Side-chain changes in a minibinder against plastocyanin

The target was plastocyanin from Acidobacteriota, possibly one domain of the full protein.

Target sequence: MRTRHYRSGLLAGMLLSGAVAHAADVTARLSLAPKGKNERMPPAVAWLTPLSPDAVPVHPGKFTLLQKNKMFSPHLLVVPLGSAVSFPNADPFFHNVFSLFDGKRFDLGLYEAGSMRTVTFSREGVSYIFCNIHPDMSAVVLSLATPYFSVAADDGVFRMTAVPGGTYELHVWVEGRRDDALNHLTRQVTVPAEEATDLGRIDAGPPSQPATHLNKFGQSYEIDHKTY

Starting binder sequence: MEYDFQGSNFEKARAVAYLYEAYMEEYGDISIEDFLEYLADKDNLEELLRENGLYKSEEDVEEAVRFVRRVLELYRQ

All structures and binding outcomes described here were computed, and none was tested by experiment.

The first candidate, E11D, was predicted to be neutral, leaving the starting binder as the template, the best design so far. In the binder's first helix, E11 formed a hydrogen bond to target S208. The shorter aspartate kept that bond and also lay against target Q209, so either acid appeared able to serve this polar loop.

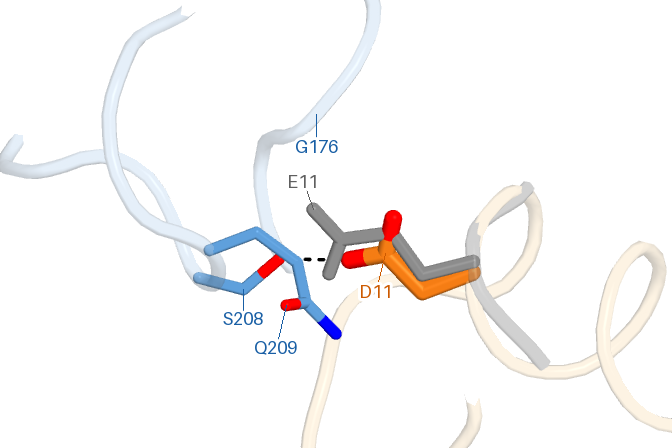
Binder change E11D is shown near target G176, S208 and Q209, with the old side chain gray, the new one orange and target residues blue. The close-ups each come from a single predicted structure, whose polar contacts are dashed; a bond that most other predictions lack is treated as absent in the text.

E2Y + L74M performed about as well as the template in silico and was not kept. E2, in the binder's opening loop, had only grazed target Q209. L74, in the fourth helix, had rested on target F101, D102 and R105, with a backbone hydrogen bond to R105. The candidate could not be placed reliably on the target, so its new contacts remained unknown.

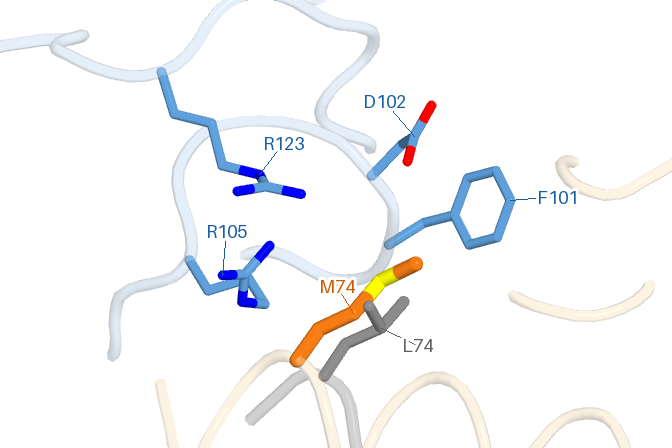
Binder change L74M is shown with target F101, D102, R105 and R123.

E2K made no appreciable difference to predicted binding. The lysine brushed target D136 in place of Q209, and neighboring binder Y3 gained a hydrogen bond to D136. Reversing the charge at this peripheral position brought no evident benefit, and the template stayed as it was.

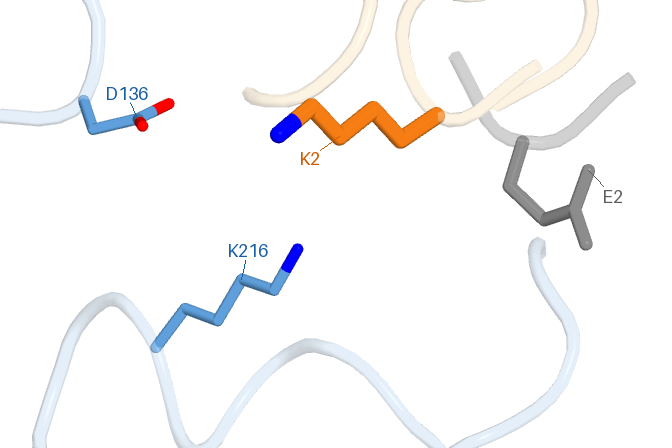
Binder change E2K is shown with target D136 and K216, the old binder overlaid on the new pose.

The pair E2Y + L74Q was also predicted to be neutral. The tyrosine found no lasting partner on the target. Glutamine at binder position 74 lay against target R105 and hydrogen-bonded to it, but gave up the leucine's packing on F101 and D102. A polar interaction may have compensated for the lost nonpolar contact.

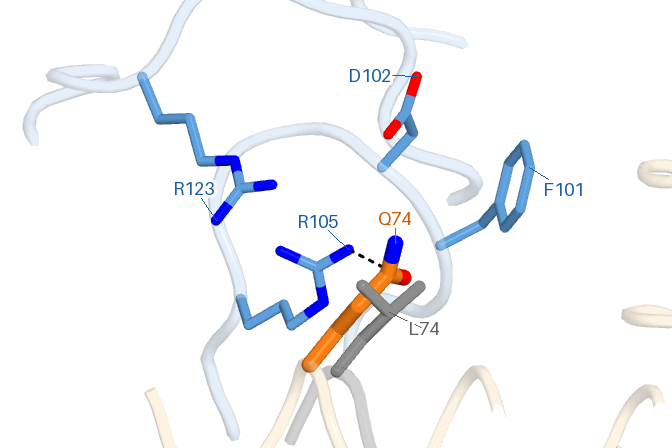
Binder change L74Q is shown beside target F101, D102, R105 and R123.

Y75W outperformed the template in silico and replaced it. In the binder's fourth helix, Y75 had packed against target R105 and hydrogen-bonded to the backbone of S99 and F106. Tryptophan lost those bonds but lay against both R105 and F106. Elsewhere, binder F10 gained contact with target V140, and binder R70 with target F101. The broad indole ring suits arginine and aromatic neighbors, and the added packing probably outweighed the lost bonds.

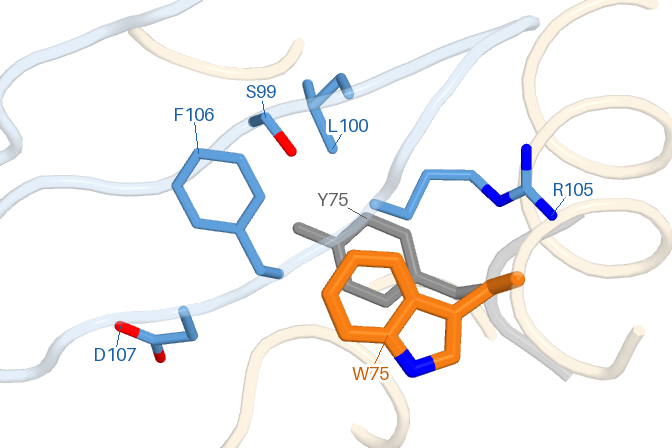
Binder change Y75W is shown among target S99, L100, R105, F106 and D107.

A13W, made on the new W75 template, was predicted to bind far worse. The methyl group of A13, in the binder's first helix, had fitted against target L100, Y128 and F130. No dependable pose emerged for the candidate. Although tryptophan is chemically compatible with such a hydrophobic patch, it probably needed more room than the closely seated helix allowed.

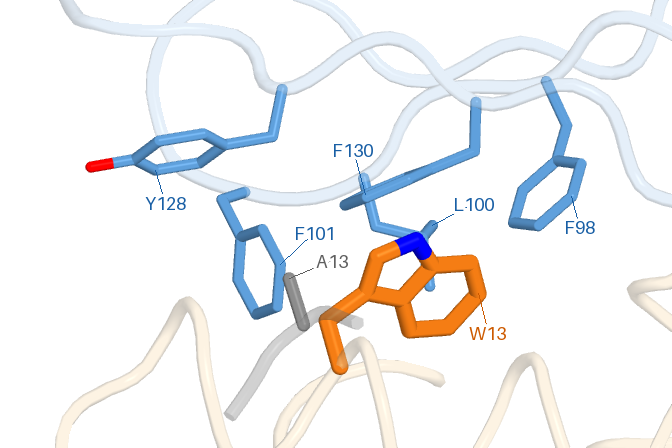
Binder change A13W is shown with target F98, L100, F101, Y128 and F130.

A17E underperformed by a wide margin in silico. One helical turn beyond A13, binder A17 had rested on target F98 and F130. The candidate's placement was too uncertain to assign contacts, but glutamate would have pressed a longer, charged side chain against those aromatic rings. Both crowding and the cost of stripping water from a carboxylate were plausible causes.

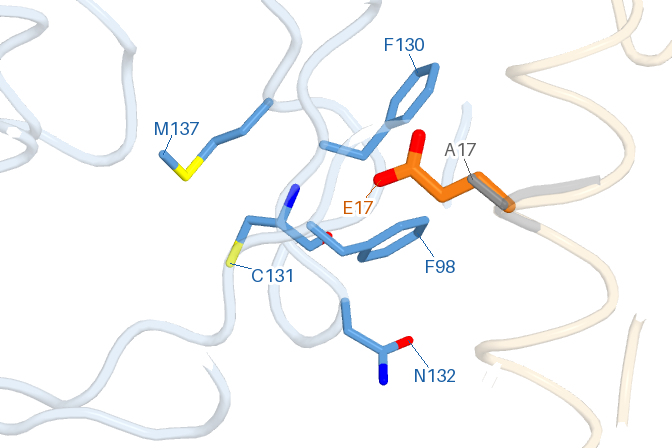
Binder change A17E is shown near target F98, F130, C131, N132 and M137, with the candidate overlaid on the template's pose.

With L74K, predicted binding was essentially unchanged. Lysine preserved the leucine's packing on target F101 and R105 and its backbone hydrogen bond to R105, while adding a salt bridge to D102. Binder V71 gained contact with target L100, but binder F10 lost target V140, and binder A13 lost target L100 and Y128. These gains and losses may have canceled, and leucine was retained.

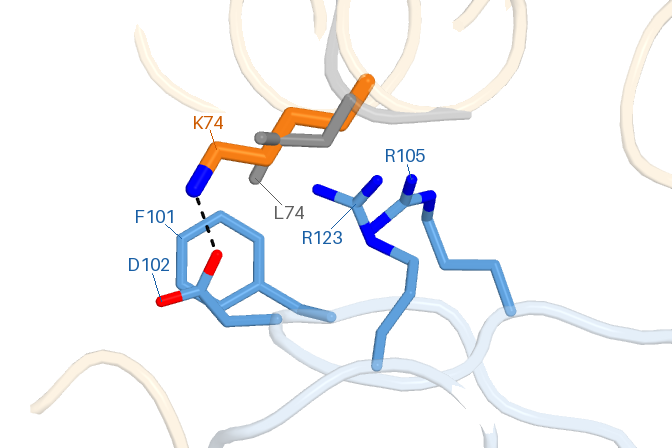
Binder change L74K is shown with target F101, D102, R105 and R123.

A13Y was predicted to be strongly deleterious. As with tryptophan, the alanine's fit against target L100, Y128 and F130 gave way to a complex with no trustworthy pose. The similar result for two aromatic residues supported the inference that space at this position was tightly limited.

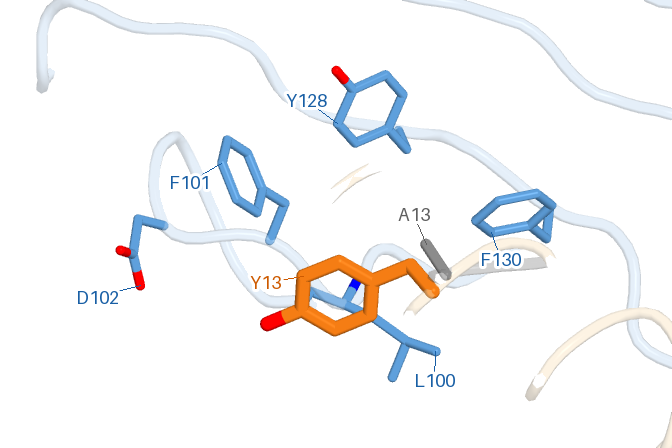
Binder change A13Y is shown amid target L100, F101, D102, Y128 and F130.

The combination G7A + A17T was predicted to bind worse. G7, in the binder's opening loop, had lightly touched target R178 and S208, while A17 had sat on target F98 and F130. The candidate's pose was unresolved. Alanine might have restricted a loop conformation open to glycine, or the branched, polar threonine might have fitted poorly against the rings, but the two effects could not be separated.

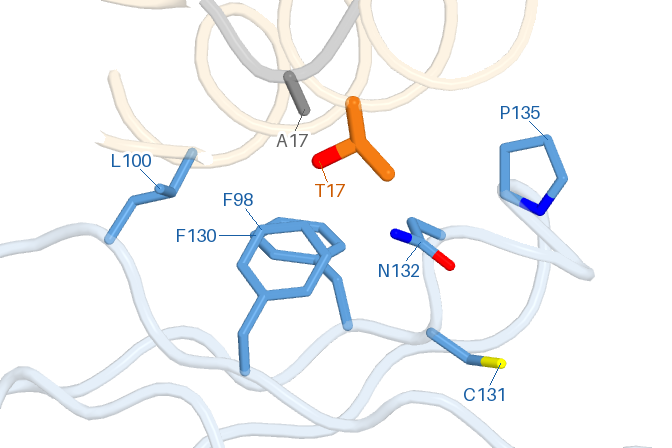
Binder change A17T is shown with target F98, L100, F130, C131, N132 and P135.

E11L underperformed the template in silico. Binder E11 had hydrogen-bonded to target S208 and lain against Q209, whereas the leucine candidate could not be positioned with confidence. A leucine side chain cannot form that bond. Since aspartate had preserved both the bond and the predicted binding, polarity seemed to matter more here than length.

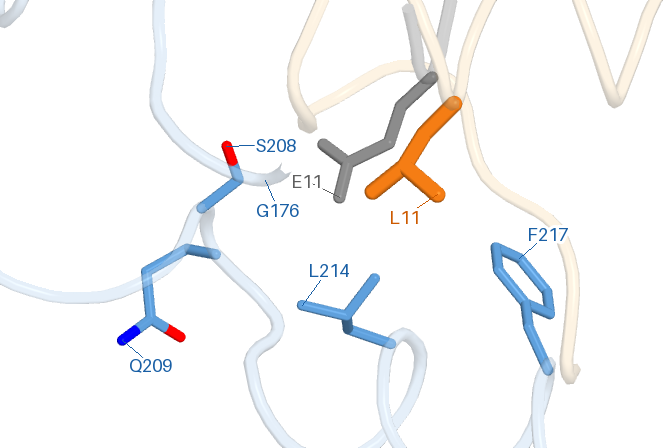
Binder change E11L is shown near target G176, S208, Q209, L214 and F217.

For Y18M, the predicted effect was neutral. Y18, in the binder's first helix, had no consistent target contact, while methionine reached target P135. The binder also shifted on the target, and its R14 formed a salt bridge with target D136. These additional contacts yielded no clear advantage, and tyrosine remained.

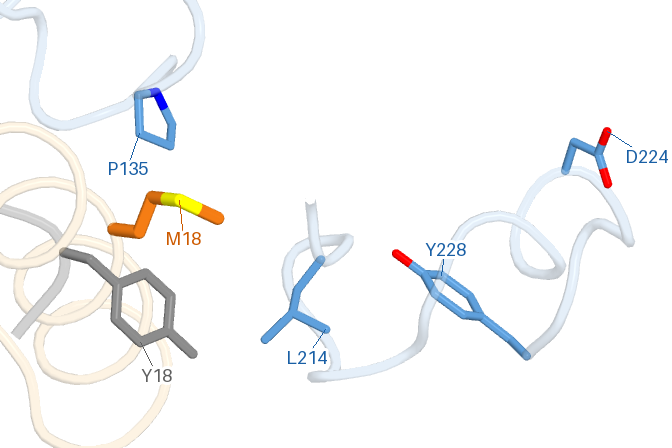
Binder change Y18M is shown with target P135, L214, D224 and Y228.

E21Y was predicted to bind far better and joined W75 in the template. Farther along the binder's first helix, E21 had lain against target P135. Tyrosine kept this contact and extended it to I133, while binder F10 gained contact with target H75. Proline and isoleucine offer nonpolar surfaces with nothing to balance a carboxylate, so covering them with an aromatic ring was the likely source of the improvement.

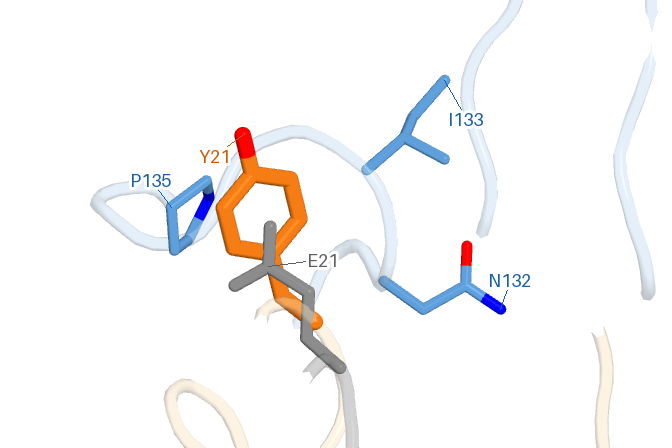
Binder change E21Y is shown beside target N132, I133 and P135.

On this template, S8K + N52I underperformed severely in silico. S8, just before the binder's first helix, had nestled against target G176 and R177, with a backbone hydrogen bond to S208. N52, in the third helix, had no persistent target contact. No reliable pose was obtained. A long, positive lysine near target R177 and R178 could have been unfavorable, but an effect of isoleucine on the binder's own fold could not be excluded.

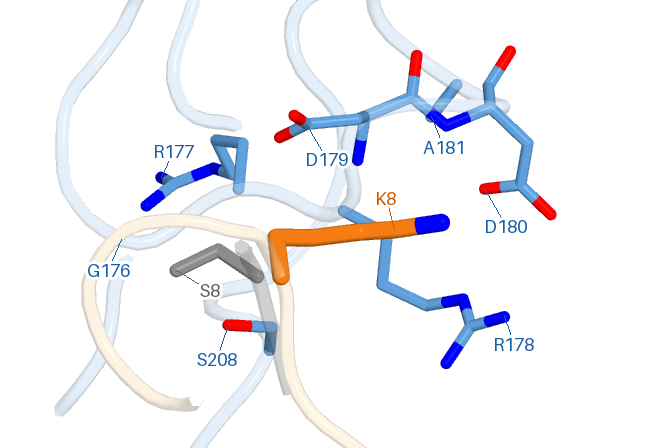
Binder change S8K is shown along target G176 through A181 and S208, with the candidate overlaid on the template's pose.

E2A left predicted binding about where it was and was set aside. In this template binder E2 only skimmed target Y221, and alanine made no stable contact. Binder N9 gained a backbone hydrogen bond to target D179. As in the earlier candidates, the identity of binder residue 2 seemed to matter little.

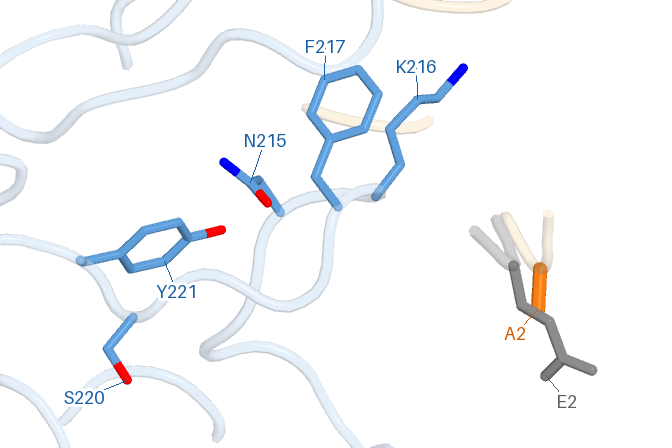
Binder change E2A is shown with target N215, K216, F217, S220 and Y221.

Q6T + A13I was predicted to be deleterious. In the binder's opening loop, threonine maintained the backbone hydrogen bond from position 6 to target R178. Isoleucine kept the alanine's contacts with target L100, Y128 and F130 and added F101. Binder A17, I32 and W75 gained contacts with target F98, D107 and L100, respectively. However, binder N9 lost target Y128, and binder F10 lost target H75 and V140. Extra bulk at position 13 may have unseated the start of the helix, although Q6T could also have contributed.

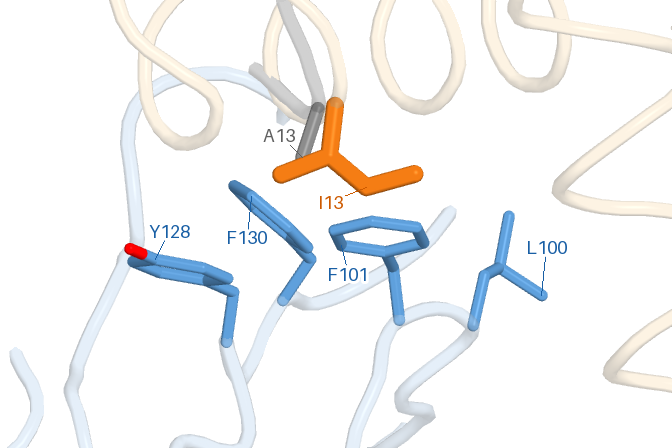
Binder change A13I is shown against target L100, F101, Y128 and F130.

D4N scarcely altered predicted binding, so the template was unchanged. In the binder's opening loop, D4 had packed against target Q209 and hydrogen-bonded to it, whereas asparagine made only glancing contact. Binder S8 lost its backbone hydrogen bond to target S208, and binder N9 gained one to target D179, an apparently even exchange.

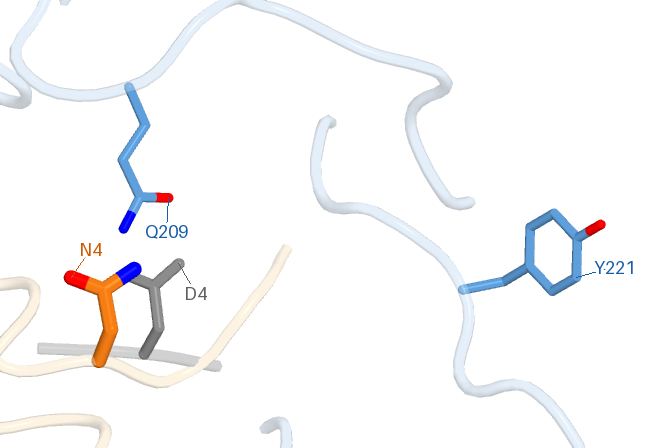
Binder change D4N is shown with target Q209 and Y221.

D4N + V71A was predicted to bind better and became the template. Asparagine again lost the bond to target Q209, only brushing that residue and S208. In the binder's fourth helix, V71 had lightly touched target L100 and F101, and alanine grazed only F101. Binder N9 traded its earlier hydrogen bond to target D179 for one involving the backbone. Because D4N alone had been neutral, the gain pointed to V71A, by itself or in concert with D4N. The contacts did not explain it, though the smaller, helix-favoring alanine may have eased the fit.

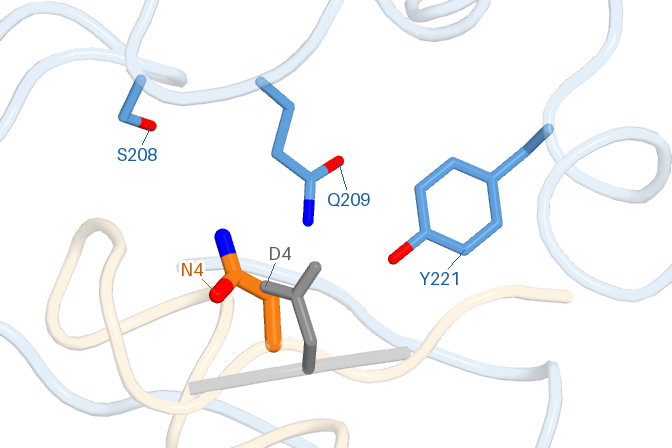
Binder change D4N is shown near target S208, Q209 and Y221.

This last candidate, carrying D4N + E21Y + V71A + Y75W, was the best overall. It had a confidently modeled interface and was predicted to bind far better than the starting binder.

Final binder sequence: MEYNFQGSNFEKARAVAYLYYAYMEEYGDISIEDFLEYLADKDNLEELLRENGLYKSEEDVEEAVRFVRRALELWRQ

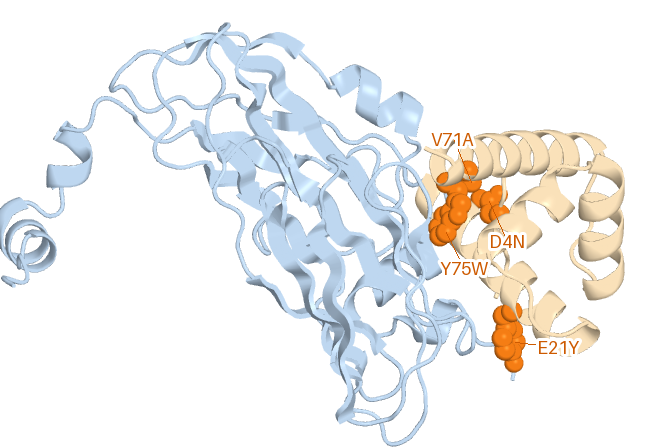
The final complex is shown with the target pale blue, the binder pale orange and the side chains that differ from the start as orange spheres.

The predictions favored a binder whose first helix lay close against the hydrophobic surface formed by target F98, L100, Y128 and F130. Binder F10 supplied a broad aromatic contact spanning target H75, Y128, F130, S138, V140 and E175, while alanines at binder positions 13 and 17 allowed close approach. Binder V16, Y20, M24 and I32 extended the packing over target L100, F98 and N132. Large aromatic side chains were favored toward the margins, with binder Y21 on target I133 and P135, and binder W75 on target R105 and F106. Binder F67, R70 and L74 covered target F101, with position 74 tolerating lysine and position 71 favoring alanine, at least alongside N4.

At the polar edge, the predictions favored a hydrogen-bonding acid at binder position 11 for target S208, accompanied by backbone bonds from binder Q6 and N9 to target R178 and D179. They argued against bulk at binder position 13, a larger or charged residue at 17, a nonpolar residue at 11 and, less certainly, lysine at 8.